# Exploring a minibinder against a MerR family regulator

The target is a MerR family transcriptional regulator from Actinocatenispora.

Target sequence: MTELLDIAEVARRSGVSASALRFYERKGLLEADARHGLRRAYRPEVLARLARIRAAQTAGFTLRQIAEILADRPADAALRRLLRDQATTIDAQIERLTEIRDGLRHATTCRHQPLSTCPHFLAAGTDAHR

Starting binder sequence: QNLYIFTREDADAFYIAADVAEAAEEDEESDVDEEEYEAARQRLRDLLEQVGEEQVRHFVRRYLDDDDDIDAFIKFVKKQ

All structures and binding effects described here are computed predictions, not laboratory measurements.

## R62F

Problem: Does R62F give the binder better predicted affinity than the starting design has?

Solution: Yes, predicted affinity improves. In binder helix 3, position 62 keeps its backbone hydrogen bond to target L63, while the new ring rests against target T62. That added nonpolar contact may explain the gain. R62F is carried forward.

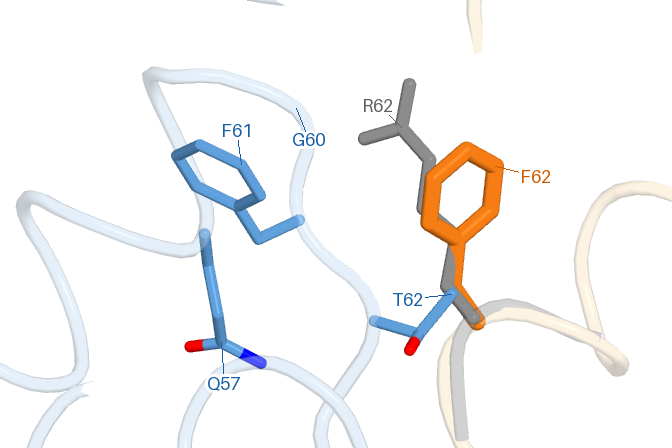
R62F near target Q57, G60, F61 and T62, with the old side chain gray, the new one orange and target residues blue. The close-ups each come from a single predicted structure, whose polar contacts are dashed; the description keeps to bonds found in a majority of the models.

## D19P

Problem: True or false: the D19P variant is predicted to bind less tightly than the best design so far.

Solution: True, by a wide margin. In binder helix 1, D19 hydrogen-bonds to target S19 and forms salt bridges with target R22 and R26. Proline offers neither interaction and tends to distort helices. Either drawback could matter, but the variant cannot be reliably placed on the target. It is dropped.

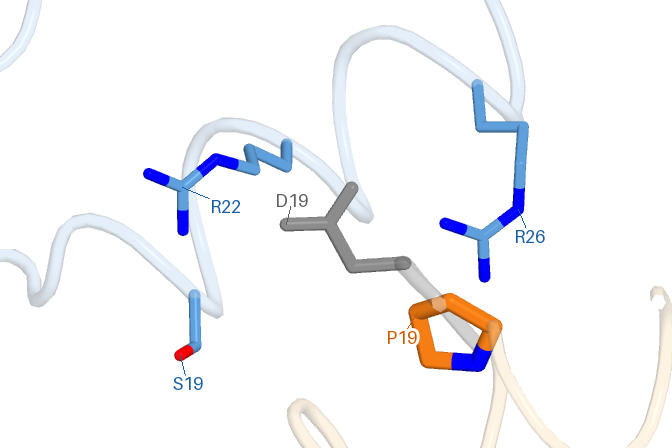
D19P beside target S19, R22 and R26.

## D19I+R61E

Problem: Would D19I+R61E help or hurt the modelled interaction?

Solution: It hurts badly. Binder I19 lies against target R22, F23 and R26 but cannot reproduce the aspartate's polar bonds, a likely cause of the decline. Position 61, in binder helix 3, only grazes target T62 before and after.

Elsewhere, binder Y15 loses contact with target Y24. Binder D12 gains hydrogen bonds to target S17 and S19, binder E22 pairs with target K27, and binder R8 no longer sits near the like-charged target R54, but these changes do not compensate. Neither replacement is kept.

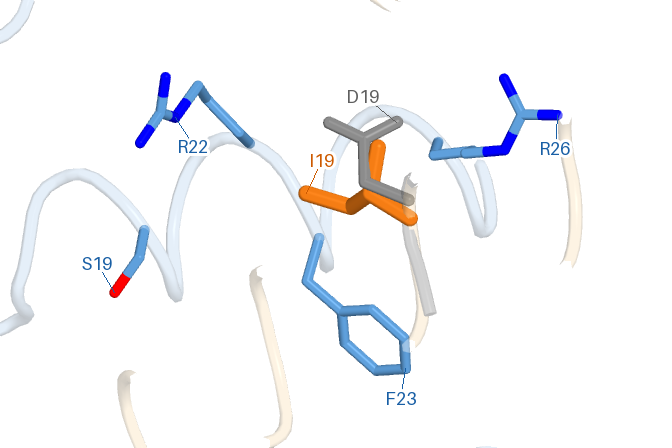
D19I near target S19, R22, F23 and R26, with the old binder overlaid on the new pose.

## F14R

Problem: Is the F14R variant expected to hold onto the target as well as the best design so far?

Solution: No, its predicted hold is far weaker. F14, in binder helix 1, nestles against target F23, and a charged arginine is probably a poor substitute beside that ring. No trustworthy arrangement emerges to show its contacts. The binder keeps F14.

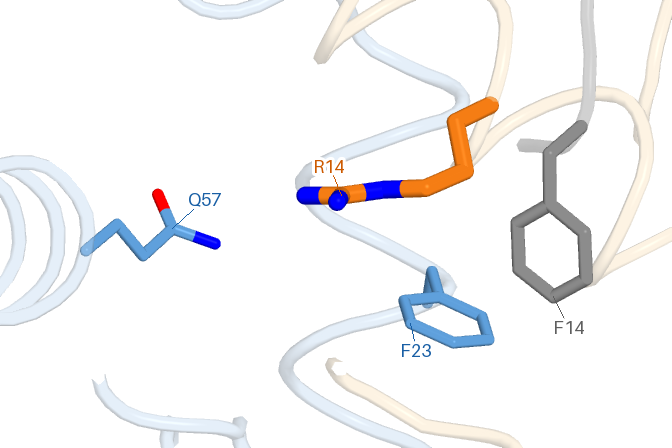
F14R beside target F23 and Q57.

## Y15L+D19W+D65Y

Problem: Does Y15L+D19W+D65Y reduce predicted binding?

Solution: Yes, sharply. In binder helix 1, Y15 fits against target S19, A20, F23 and Y24 and hydrogen-bonds to target Y24 and Q57. Leucine lacks both its ring and its hydroxyl. The other replacements remove the charges that pair binder D19 with target R22 and R26, and binder loop residue D65 with target R64. The new complex is too uncertain to interpret, and no single replacement can take the blame. All are discarded.

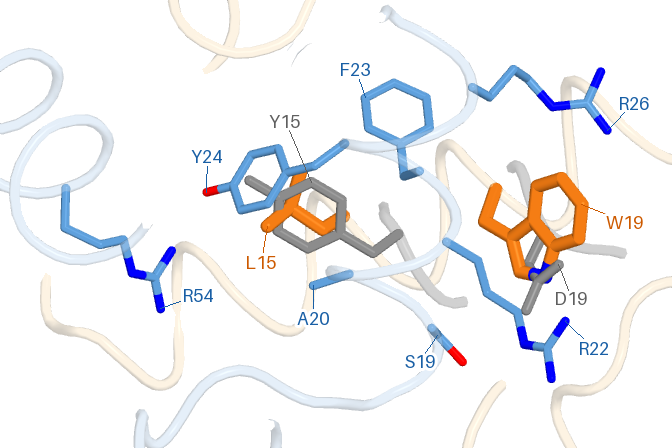
Y15L+D19W among target S19, A20, R22, F23, Y24, R26 and R54.

## N2F+E22A

Problem: Does N2F+E22A give better computed affinity than the best design so far has?

Solution: Yes, computed affinity is better. In the binder's opening loop, N2 has no stable partner, whereas F2 meets the hydrophobic target I100. In binder helix 1, A22 touches target R26 as the glutamate does, so that contact needs no negative charge. The new hydrophobic contact is a plausible benefit, though neither replacement is tested alone. Both join R62F.

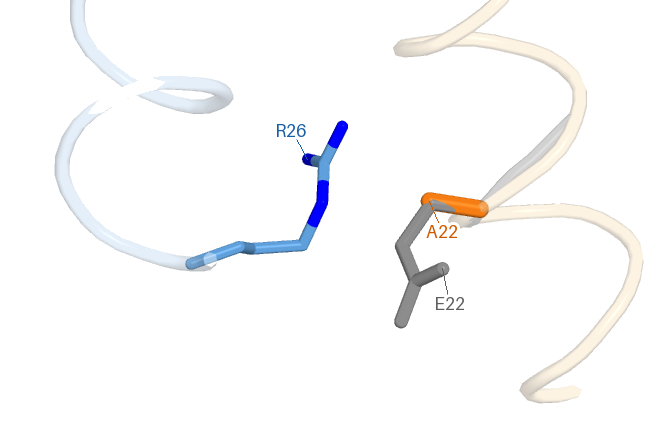
E22A beside target R26, with the old binder overlaid on the new pose.

## Y4R+A17V+Y63F

Problem: True or false: the Y4R+A17V+Y63F variant is predicted to bind less tightly than the best design so far.

Solution: False; it is predicted to bind more tightly. Binder positions 4, in the opening loop, and 17, in helix 1, make no lasting target contact before or after. In binder helix 3, Y63F removes a hydroxyl, and the ring stays against target F23 while losing contact with target L63. These contacts do not explain the gain. All three replacements are carried forward.

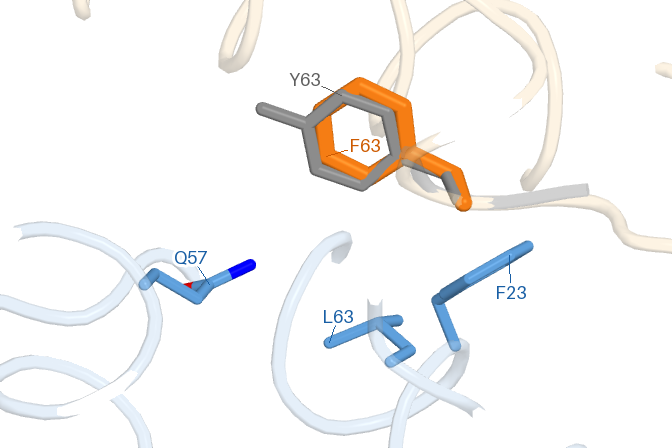
Y63F near target F23, Q57 and L63.

## V32H

Problem: Would V32H help or hurt the predicted interaction?

Solution: It hurts. Binder loop residue V32 only brushes target S19 and R22, and histidine finds no steady partner. The cost may be indirect, since binder D19 loses its hydrogen bond to target S19 and binder D31 loses its salt bridge to target R22. V32 stays.

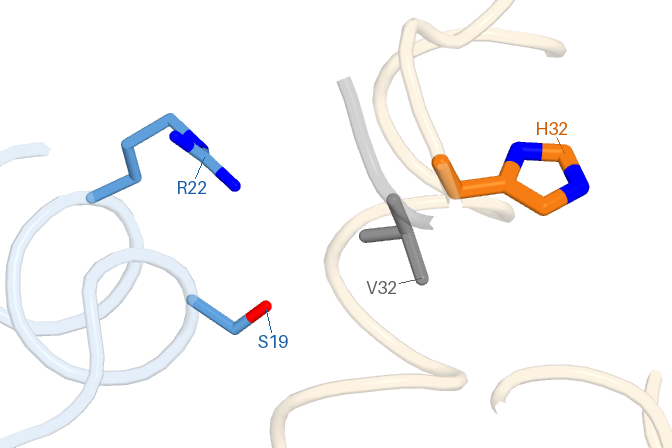
V32H beside target S19 and R22.

## D19Y+A22W+D31Q

Problem: Is the D19Y+A22W+D31Q variant expected to hold on as well as the best design so far?

Solution: No, it is expected to hold on much less well. Binder Y19 lies against target S19 and R22 without the aspartate's hydrogen bond or salt bridges. In the binder loop, D31Q trades a salt bridge with target R22 for a glancing contact.

The binder also shifts. Its W22 leans on target R26 and makes a backbone hydrogen bond there, and its E29 reaches target R39. The added contact apparently cannot offset the lost charge pairing, and the variant is set aside.

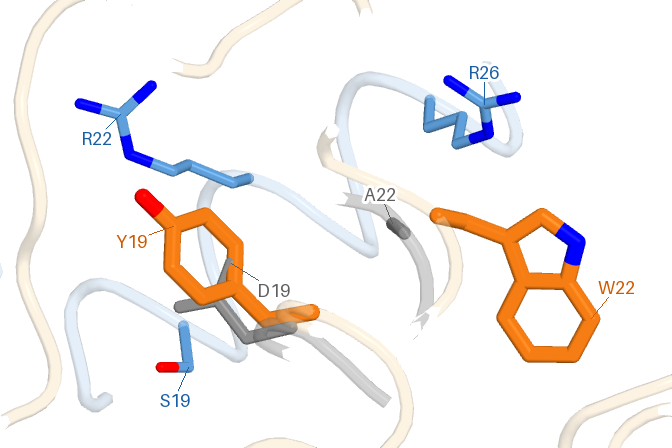
D19Y+A22W near target S19, R22 and R26.

## D31W

Problem: Does D31W reduce computed binding to the target?

Solution: No, computed binding holds about level. This binder loop position gives up its salt bridge to target R22, and tryptophan rests against that arginine instead. Either the bridge contributes little or the new contact makes up for it. Without a clear gain, D31 stays.

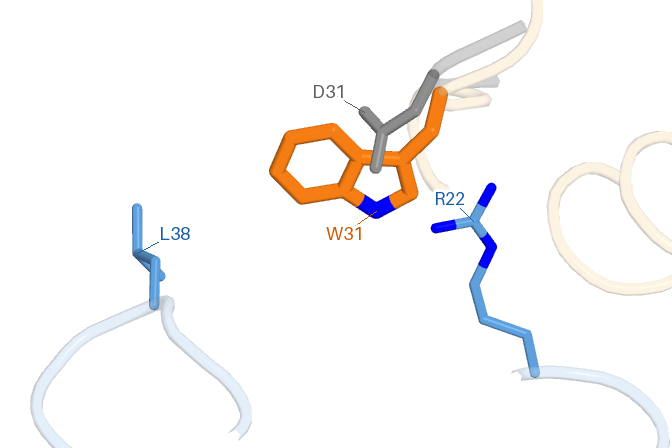
D31W near target R22 and L38.

## F2M+Y15D

Problem: Does F2M+Y15D give better predicted affinity than the best design so far has?

Solution: No, predicted affinity is far poorer. The binder loses the F2 ring that meets target I100, along with the Y15 side chain that contacts target S19, A20, F23, Y24 and Q57. A short, charged aspartate probably suits that partly aromatic patch poorly. However, the variant has no dependable bound structure, and the two effects cannot be separated. Neither replacement is kept.

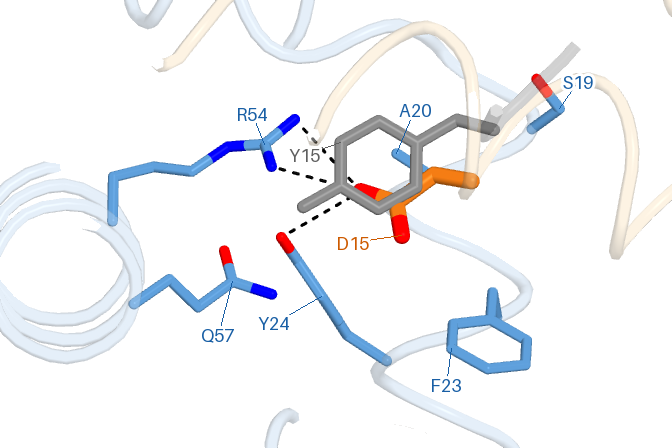
Y15D among target S19, A20, F23, Y24, R54 and Q57.

## I5N+D31N

Problem: True or false: the I5N+D31N variant is predicted to bind less tightly than the best design so far.

Solution: False; predicted binding is roughly equal. Binder loop position 5 has no consistent target contact with either side chain. Binder N31 stays against target R22 without a salt bridge, suggesting that the charge here is dispensable. The best design so far is unchanged.

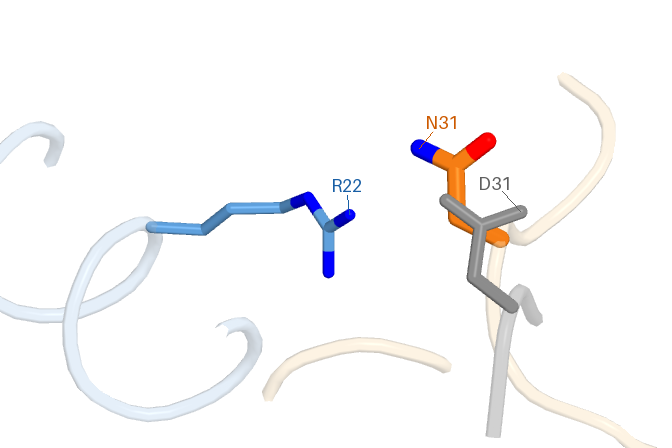
D31N beside target R22.

## F14W+I16M

Problem: Would F14W+I16M help or hurt the modelled interaction?

Solution: It hurts. In binder helix 1, position 14 still sits against target F23, and position 16 still skims target S19. Binder R8 gains packing with target R54, but binder L64 loses contact with target F23. The larger tryptophan may disturb the fit around that ring, although methionine could contribute too. Both are dropped.

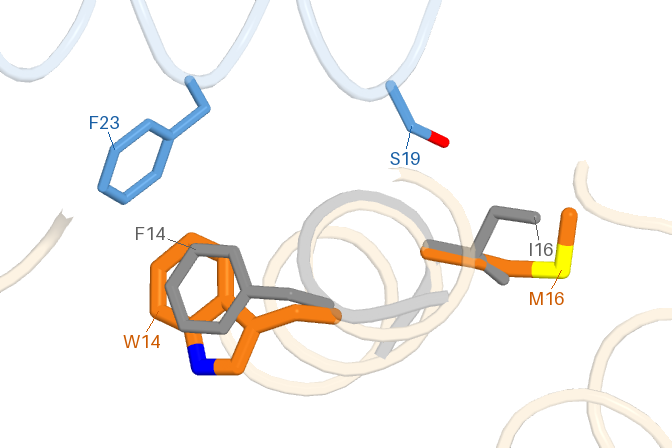
F14W+I16M near target S19 and F23.

## F14W+D19K

Problem: Is the F14W+D19K variant expected to hold onto the target as well as the best design so far?

Solution: No, its predicted grip is much weaker. Lysine puts a positive charge where binder D19 pairs with target R22 and R26, while tryptophan enlarges the binder ring next to target F23. Repulsion and crowding are both plausible, but no reliable placement is available to confirm either. The variant is discarded.

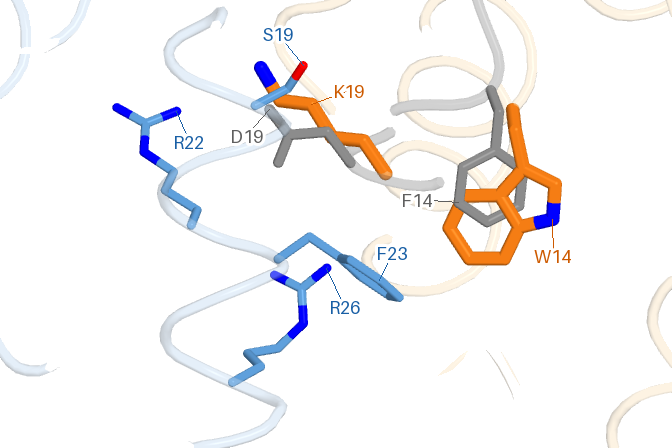
F14W+D19K near target S19, R22, F23 and R26.

## Q1E

Problem: Does Q1E reduce predicted binding?

Solution: No, predicted binding is about the same. The binder's first residue, Q1, makes only faint contact with target A124, and glutamate makes none that persists. This loop tip seems too peripheral for the added charge to matter. Q1 remains.

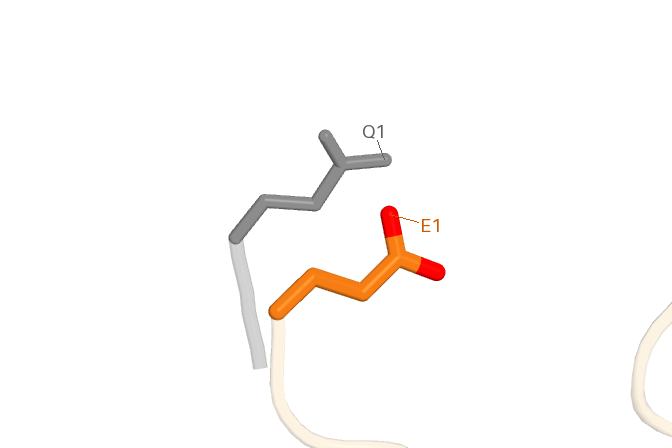
Q1E with the old binder overlaid on the new pose and no target residue close enough to draw.

## D31Q

Problem: Does D31Q give better computed affinity than the best design so far has?

Solution: No, computed affinity is about equal. Like tryptophan and asparagine at this binder loop position, glutamine stays against target R22 without the salt bridge. This suggests that the large decline with D19Y+A22W+D31Q depends on one or both of the other replacements. D31 is retained.

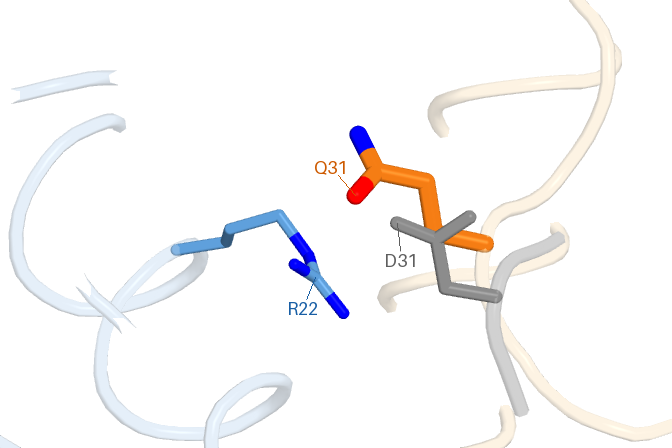
D31Q beside target R22.

## The final design

The best design overall is the Y4R+A17V+Y63F variant, which carries N2F+Y4R+A17V+E22A+R62F+Y63F in total. It is predicted to bind far better than the starting design, with a confidently modelled interface.

Final sequence: QFLRIFTREDADAFYIVADVAAAAEEDEESDVDEEEYEAARQRLRDLLEQVGEEQVRHFVRFFLDDDDDIDAFIKFVKKQ

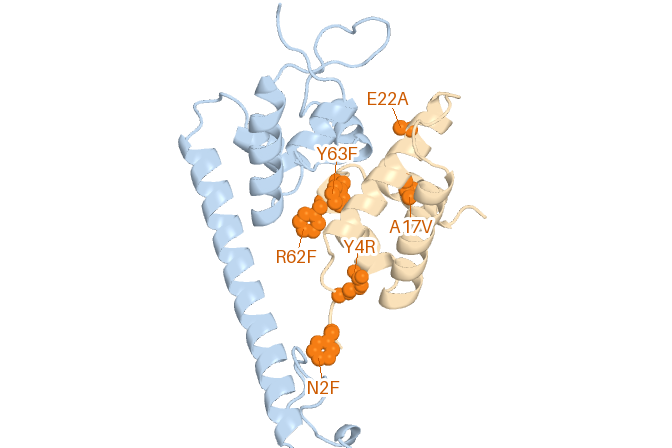
The whole final complex, with the target pale blue, the binder pale orange and side chains that differ from the start as orange spheres.

## What this target wants from a binder

The predictions favor a nonpolar cluster around target F23, supplied by binder F14, Y15, A18, F63 and L64. Tyrosine suits position 15, where it also hydrogen-bonds to target Y24 and Q57. Aspartate is favored at binder position 19, facing target S19, R22 and R26. Every variant that replaces it fares far worse, although only proline is tested alone.

Around this core, the predictions favor phenylalanine at binder position 62, against target T62. They also favor binder F2 and A22 as a pair, against target I100 and R26 respectively. Binder D65 pairs with target R64, though its own contribution is untested. Binder position 31 accepts several neutral side chains, so salt bridges need not all be preserved.

The predictions argue against putting charge at binder positions 14 or 15, giving up the Y15 ring or the D19 carboxylate, and enlarging F14 to tryptophan, with much of that evidence coming from combined replacements. They also disfavor histidine at binder position 32, where a valine that hardly meets the target appears to support nearby polar contacts.